A patch of oily side chains ringed by charges poses a particular chemical problem: a binder has to cover the oil, fit the shape beneath it, and leave the polar groups at the rim with partners or with access to water. Our target, a bacterial DUF3427 domain-containing protein (possibly just one domain of it), offers such a patch, built mostly from helices. Everything said here about binding, structures and outcomes alike, is computed rather than measured.

Target sequence: MSPLELAMFRMFYISIWQVAPDLHSAEEVNRNLQALADSPVMLTELKELLSYNLSKIDFVDEELQQIDNCPLDLYCQYSKNQLLVGLGYINAHNLVQVGVKWLKEQGIDIFLNTLNKSEKEYSPTTMYKDYSINEWLFHWQSQSTIGDSSPTGRRYQQHGHGQHKVLLFVREFKQEYNLTAPFTLLGTANYVQHEGSKPMSITYKLDRPIPARFIKKTNKLLIG

Starting binder, a 63-residue minibinder: MKEIVEKFIKKMKENIGDPEAQVEIFESSVDALVEQGYTYIEAFQILIAALLQLRKTLKKEKR

A model of the two together, with the target as the first chain:
């Protein structure tokens, strides 16, 4: 089984059972898959996966070329667990709240951004920090502990200019239809400049402009 | 196994936009692979790999 095929199987499995198959016994995985194959009610998850992979091809205008063997497609939607396990983070289910994840072995930072933050879910100071300036430029604020001379702050300044990469994911709201909303992949981005330290306010330039079909009527996306 | 996978890819491509038909094709293909002695893990992995192959083909044809 190729690395890409294994990643896709992990993404499929975690979308249903909420843990990577690597963390279940082979007997448990086989029993779960048998139960899925035998149950019409559980096949709703299979329908969504099949519809996504085959009927959503129209949303994939360009390939993500900056990352080899990437199971994720530009402008497609993924849950936190799917995108993390697909990129090789087997313990995705353990990250309850994550805005950033550094995949050190892959050299990839994952940025998970919620653009329309409500006061119930976020403090006033965090509601306005991550947004699209236009279809090419994205503003992002680092963690308050990250200084621009720290190892992490220096890594952020190397995004797109060396071996270090960043993948930007966005969602408009944390929840939609009473469910946790998925993230849309915007692709890789390149460091342009920053202001401040602890936190850093960073401007990133996407390798691909945000398509008009994903521009929302929120002030932040409509500015792009 | 090759015959089942080739038939699966053909039928899935013919039924793009019909998720009900695609689910039935997927289920019958799992059953066919299990009848040949594959585990459910192996059957699902084989068919997911086939879906990736189909997706690559469809991307090239869209261009």

The binder's third helix runs along the site, with Y40, I41, F44, I48 and L52 facing target residues such as M8, F9, F12 and L33. Toward its end, R55 and K59 pair with the target's D73. The second helix lies beside it, against target L43, L46, K47 and L50. Each round makes substitutions in the parent sequence, the best binder so far, and is judged against it.

## Round 1: L52→P + L58→A

Problem: What happens when two leucines in the third helix become proline and alanine?

Solution: The pair is predicted to destabilize the complex. L52 rests against target L4, E5 and M8, whereas proline reaches only M8, and alanine gives up the contact L58 makes with target I57. Elsewhere, binder F26 loses target L46, K59 loses its salt bridge to D73, and K62 loses a hydrogen bond to the I57 backbone. Lost nonpolar surface and a proline-strained helix are both plausible causes, and the parent sequence stays.

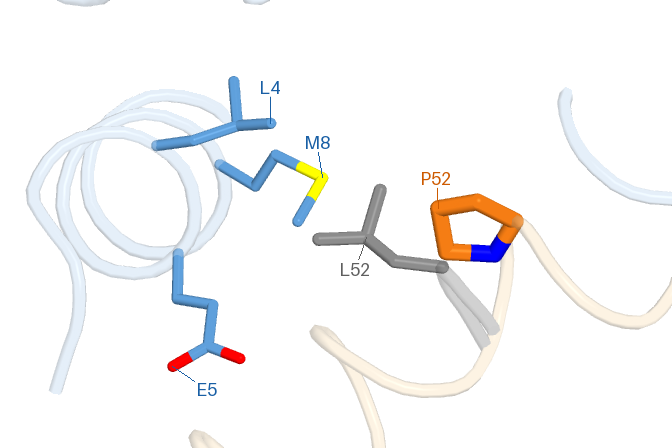
L52→P beside target L4, E5 and M8, with the old side chain in gray, the new one in orange and target residues in blue. These views use one predicted model apiece and draw its polar contacts as dashes; the text counts only contacts that most of the models share.

## Round 2: I41→F + I48→P

Problem: How does the third helix respond to an aromatic ring at 41 and a proline at 48?

Solution: This is predicted to be strongly deleterious, and the binder can no longer be placed reliably. In the parent, I41 sits among target A26, V29, N30 and L33, while I48 covers M8, F9 and F12. Proline lacks the backbone NH that a helix needs, making it a natural suspect, though this round cannot separate the substitutions.

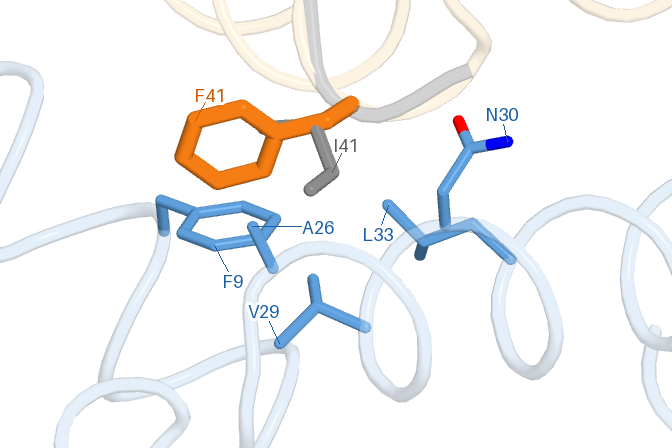
I41→F with target F9, A26, V29, N30 and L33.

## Round 3: E24→D + E27→Q

Problem: What comes of shortening one glutamate in the second helix and turning another into an amide?

Solution: The modelled interaction gets stronger. Q27 keeps the glutamate's contact with target L43 and adds a hydrogen bond to the backbone of A37. An amide can donate to a backbone carbonyl, which a carboxylate cannot, and that may explain the gain. Position 24 has no persistent contact either way, but its contribution is not isolated. Farther off, binder R55 picks up target I57 while K62 loses its hydrogen bond there. Both substitutions enter the parent sequence.

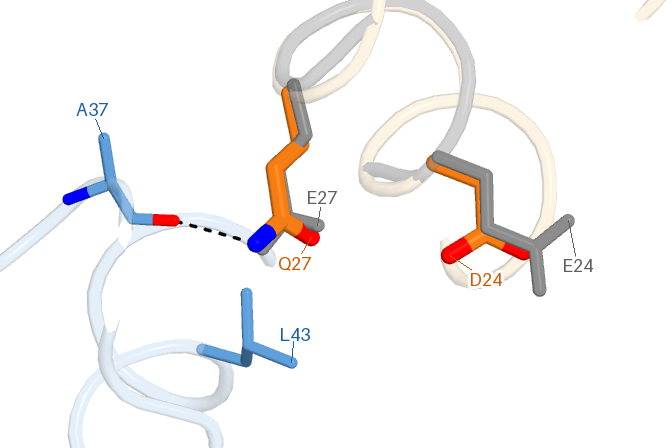
E24→D + E27→Q with target A37 and L43.

## Round 4: A49→V

Problem: What does valine do in place of an alanine midway along the third helix?

Solution: It is predicted to destabilize the complex severely. Both side chains touch target E5, and the only contact lost is between binder L52 and target L4, which hardly explains so large an effect. Valine's branch may crowd a spot where the chains approach closely, and it also suits helices less well. Alanine stays.

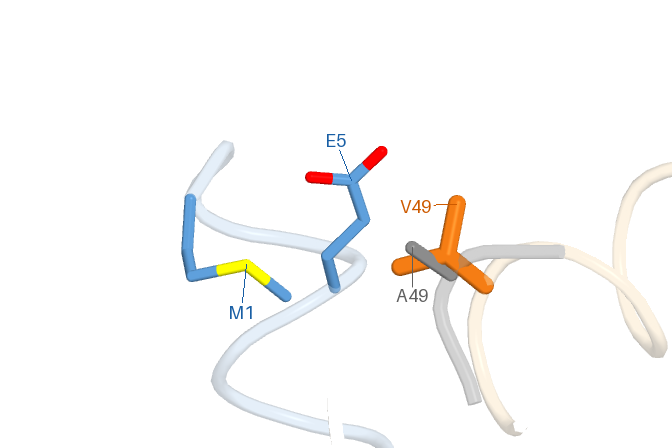
A49→V with target M1 and E5.

## Round 5: I41→L

Problem: Does it matter if isoleucine 41, early in the third helix, becomes its isomer?

Solution: Yes, the substitution is predicted to be deleterious. Leucine retains target V29, L33 and the backbone hydrogen bond to N30, and it reaches F9. However, it no longer nestles against A26 or N30, and neighbouring binder Y40 also loses its packing against N30. Moving the branch apparently spoils the local fit, so I41 is kept.

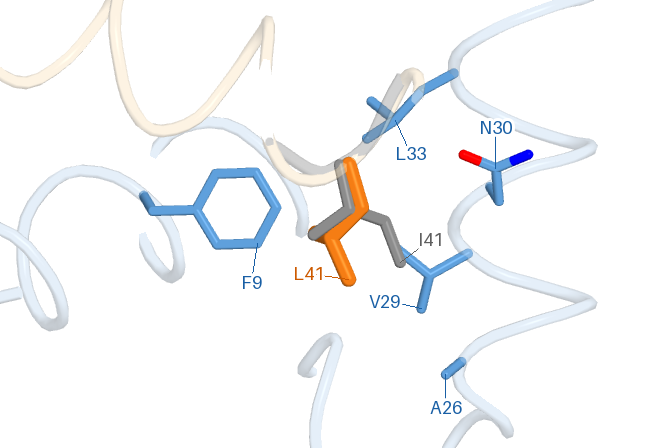
I41→L with target F9, A26, V29, N30 and L33.

## Round 6: V23→L + I41→F

Problem: What if position 23 in the second helix and position 41 in the third both grow?

Solution: The modelled interaction gets weaker. L23 adds target L46 to valine's L43 and K47, F41 adds F9 to all of isoleucine's partners, and binder K59 gains V60. Yet Y40 again loses its packing against target N30, as in round 5. That shared loss hints that isoleucine helps seat its neighbour, although V23→L could also be responsible. The parent is unchanged. Since F41 can be placed here, the proline looks the likelier cause of round 2's collapse.

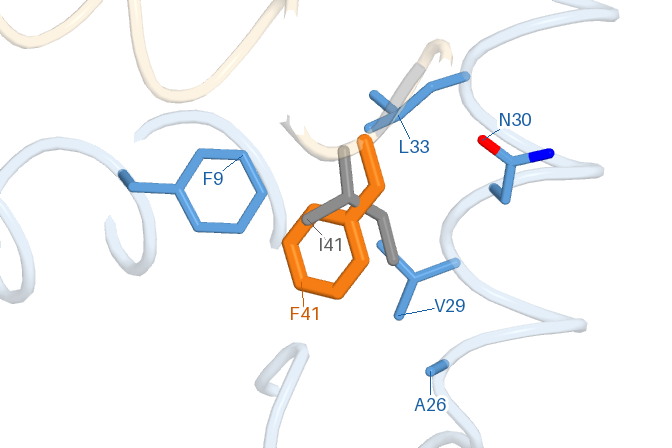
I41→F with target F9, A26, V29, N30 and L33.

## Round 7: D31→H

Problem: How does histidine compare with aspartate farther along the second helix?

Solution: Histidine is predicted to stabilize the complex. D31 has no lasting contact with the target, whereas the imidazole ring lies against A37. The substitution also removes a negative charge near target D38, so it may relieve repulsion as well as cover more surface. H31 joins the parent sequence.

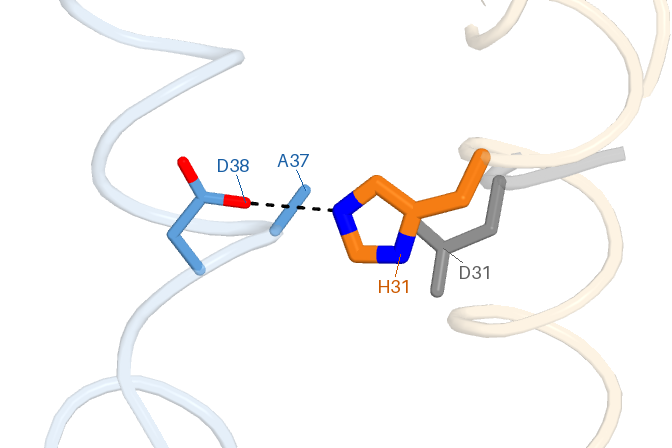
D31→H with target A37 and D38.

## Round 8: F26→V

Problem: What follows from trading the second helix's phenylalanine for a small valine?

Solution: The trade is predicted to be neutral. In the current parent, F26 only grazes target L46 and L50, and valine settles against L46. The ring seems to contribute little that a smaller nonpolar group cannot supply. With nothing gained, F26 remains.

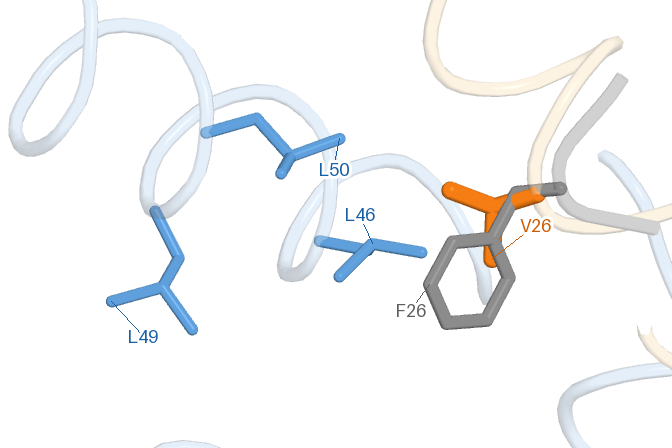
F26→V with target L46, L49 and L50.

## Round 9: K59→R

Problem: Near the end of the third helix, how does arginine compare with lysine?

Solution: The modelled interaction stays about the same. Arginine preserves the salt bridge to target D73 and forms another with E63. Exposed ion pairs compete with water, which may be why the addition counts for so little. The parent keeps K59.

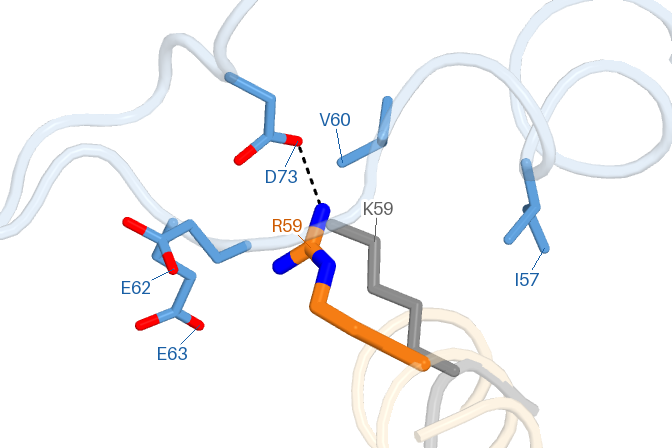
K59→R with target I57, V60, E62, E63 and D73.

## Round 10: I16→L

Problem: What is the effect of leucine in the loop between the first two helices?

Solution: No appreciable change in stability is predicted. I16 makes no consistent target contact, while leucine brushes the target's L54, which binder L51 now also meets. These contacts are presumably too peripheral to matter, and the substitution is not retained.

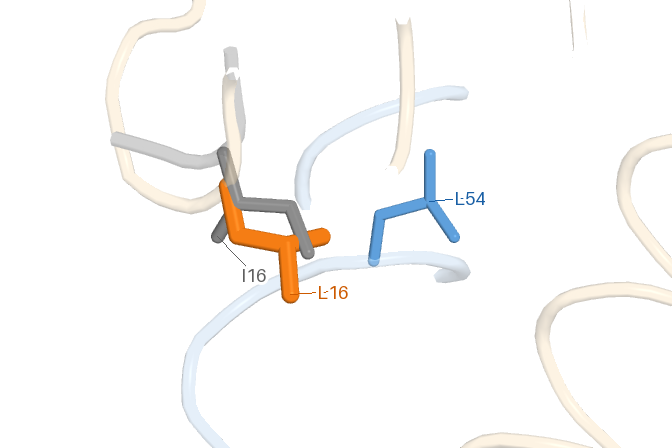
I16→L with target L54.

## Round 11: Q22→M

Problem: What does a nonpolar methionine do in place of glutamine early in the second helix?

Solution: It is predicted to be neutral. Glutamine just skims target L54, whereas methionine lies against both L50 and L54, and binder F26 gains contact with L50. The chemistry suits these leucines, and the contacts do not explain why no benefit follows. Q22 stays.

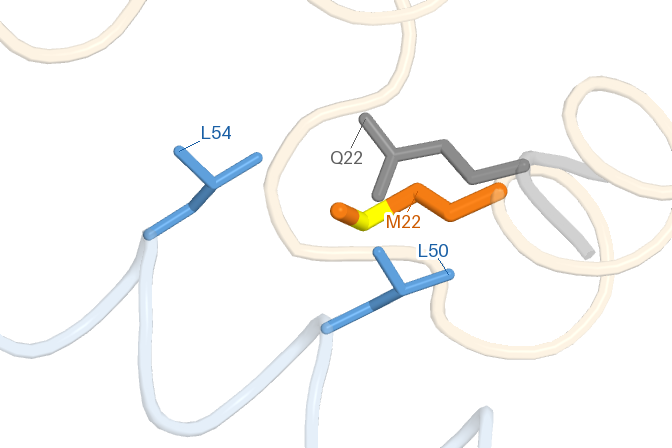
Q22→M with target L50 and L54.

## Round 12: L54→I

Problem: What happens when the binder's own L54, in the third helix, becomes isoleucine?

Solution: The predicted stability hardly moves. This leucine has no regular target contact in the current parent, and isoleucine only glances off the target's L54. A position at the margin probably has room for either shape, so the parent stands.

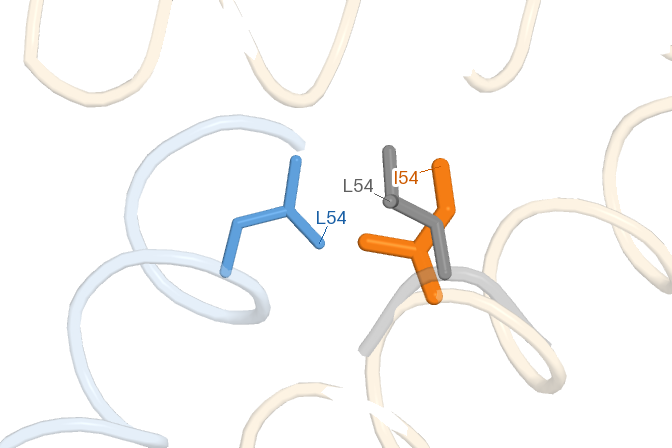
Binder L54→I with the target's L54.

## Round 13: Q22→M + K59→R

Problem: How do the substitutions from rounds 9 and 11 behave together?

Solution: The combination is also predicted to be neutral. M22 again covers target L50 and L54 more fully than glutamine, and R59 again adds E63 to its pairing with D73. The new contacts recur without adding up to an advantage, and neither substitution is carried forward.

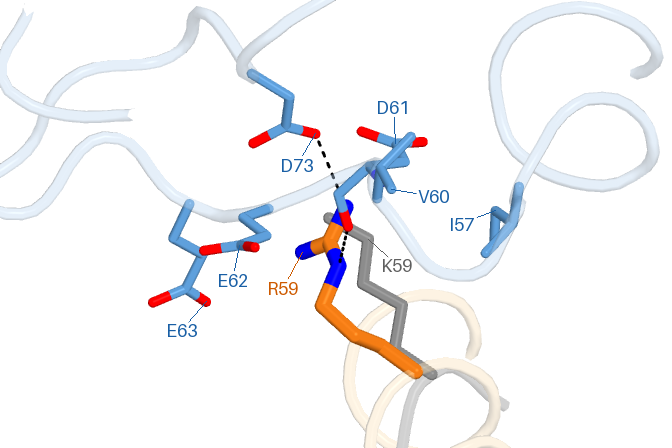
K59→R with target I57, V60, D61, E62, E63 and D73.

## Round 14: F44→R

Problem: What if arginine replaces the phenylalanine in the third helix?

Solution: A drastic destabilization is predicted, with no trustworthy bound arrangement. F44 normally sits among target F12, L33, L36 and A37. Arginine in the same place would bury a charge among nonpolar groups with nothing to balance it, the likely reason for the result. F44 is kept.

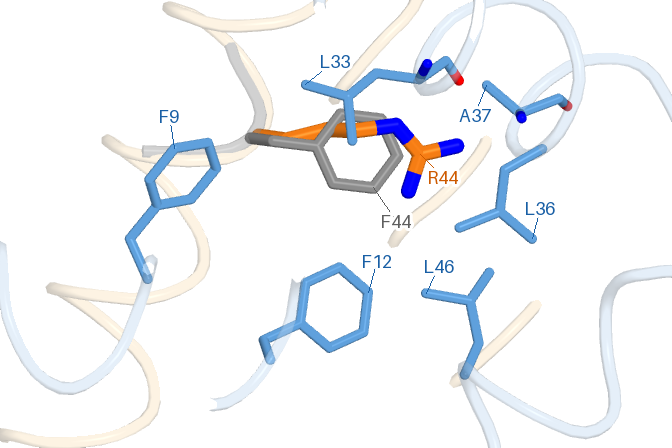
F44→R, laid onto the parent's pose, with target F9, F12, L33, L36, A37 and L46.

## Round 15: R55→Q

Problem: What changes when an arginine late in the third helix becomes uncharged glutamine?

Solution: The modelled interaction is essentially unchanged. R55 leans on target I57 and forms a salt bridge with D73, while glutamine drops I57 and hydrogen-bonds to D73. A neutral donor appears sufficient, perhaps because binder K59 still supplies a positive charge nearby. The parent retains R55.

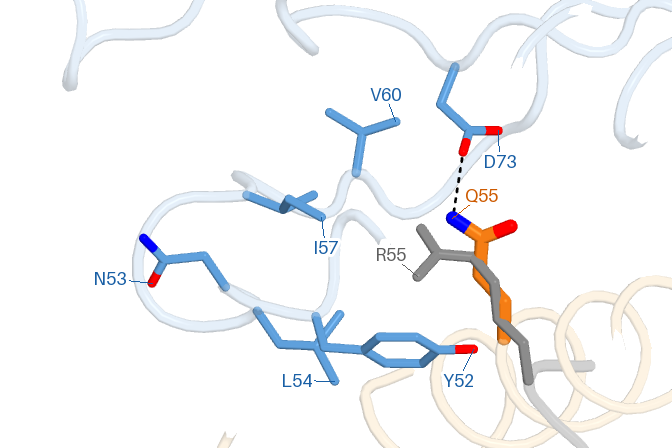
R55→Q with target Y52, N53, L54, I57, V60 and D73.

## Round 16: F44→I + A49→W

Problem: How does the third helix fare with a smaller nonpolar residue at 44 and a larger one at 49?

Solution: The modelled interaction gets much weaker. Isoleucine keeps target F12 and L33 and gains F9, but loses L36 and A37. Tryptophan still touches E5 and adds a hydrogen bond to it. An underfilled pocket at 44 could be the cause, as could crowding at 49, which would agree with round 4. The pair is discarded.

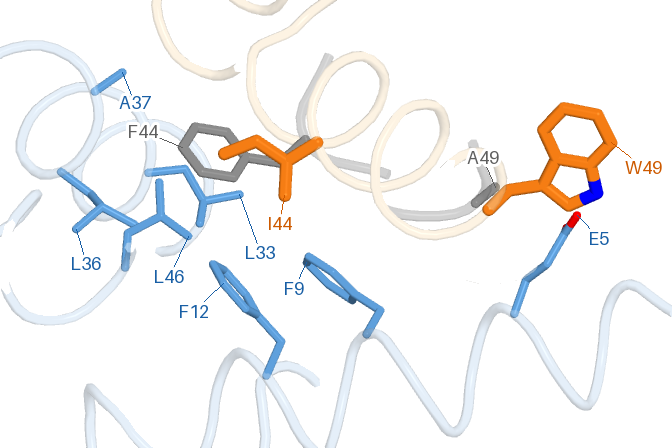
F44→I + A49→W with target E5, F9, F12, L33, L36, A37 and L46.

## The resulting binder

The best design is the parent sequence from round 7, carrying E24→D + E27→Q + D31→H. It is predicted to form a much more stable complex than the starting binder, with a confidently modelled interface.

Final sequence: MKEIVEKFIKKMKENIGDPEAQVDIFQSSVHALVEQGYTYIEAFQILIAALLQLRKTLKKEKR

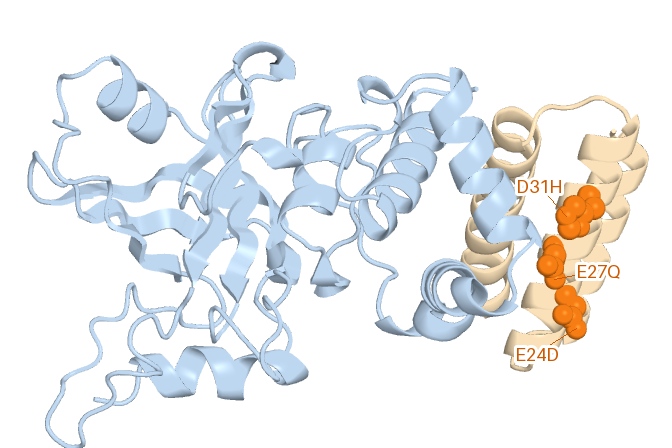
The whole final complex, with the target in pale blue, the binder in pale orange and side chains that differ from the start as orange spheres.

## What this target wants

The predictions favor an unbroken third helix with a closely fitted nonpolar face. That means phenylalanine at 44 against target F12, L33, L36 and A37, isoleucine at 41 with Y40 beside it at target N30, and aliphatic I48 and L52 over the target's first helix. Position 49, facing target E5, does best as a small alanine.

The predicted gains lie on the second helix, near target A37: histidine at 31, and a glutamine hydrogen-bond donor at 27, tested only alongside D24. Near target D73, position 55 accepts arginine or glutamine, and 59 accepts lysine or arginine. Positions 16, 22, 26 and 54 tolerate the nonpolar replacements tried but gain nothing from them.

The models argue against proline in the third helix, a charge at 44, bulk at 49 and reshaping position 41. On this target, extra contacts alone are a poor guide to predicted affinity.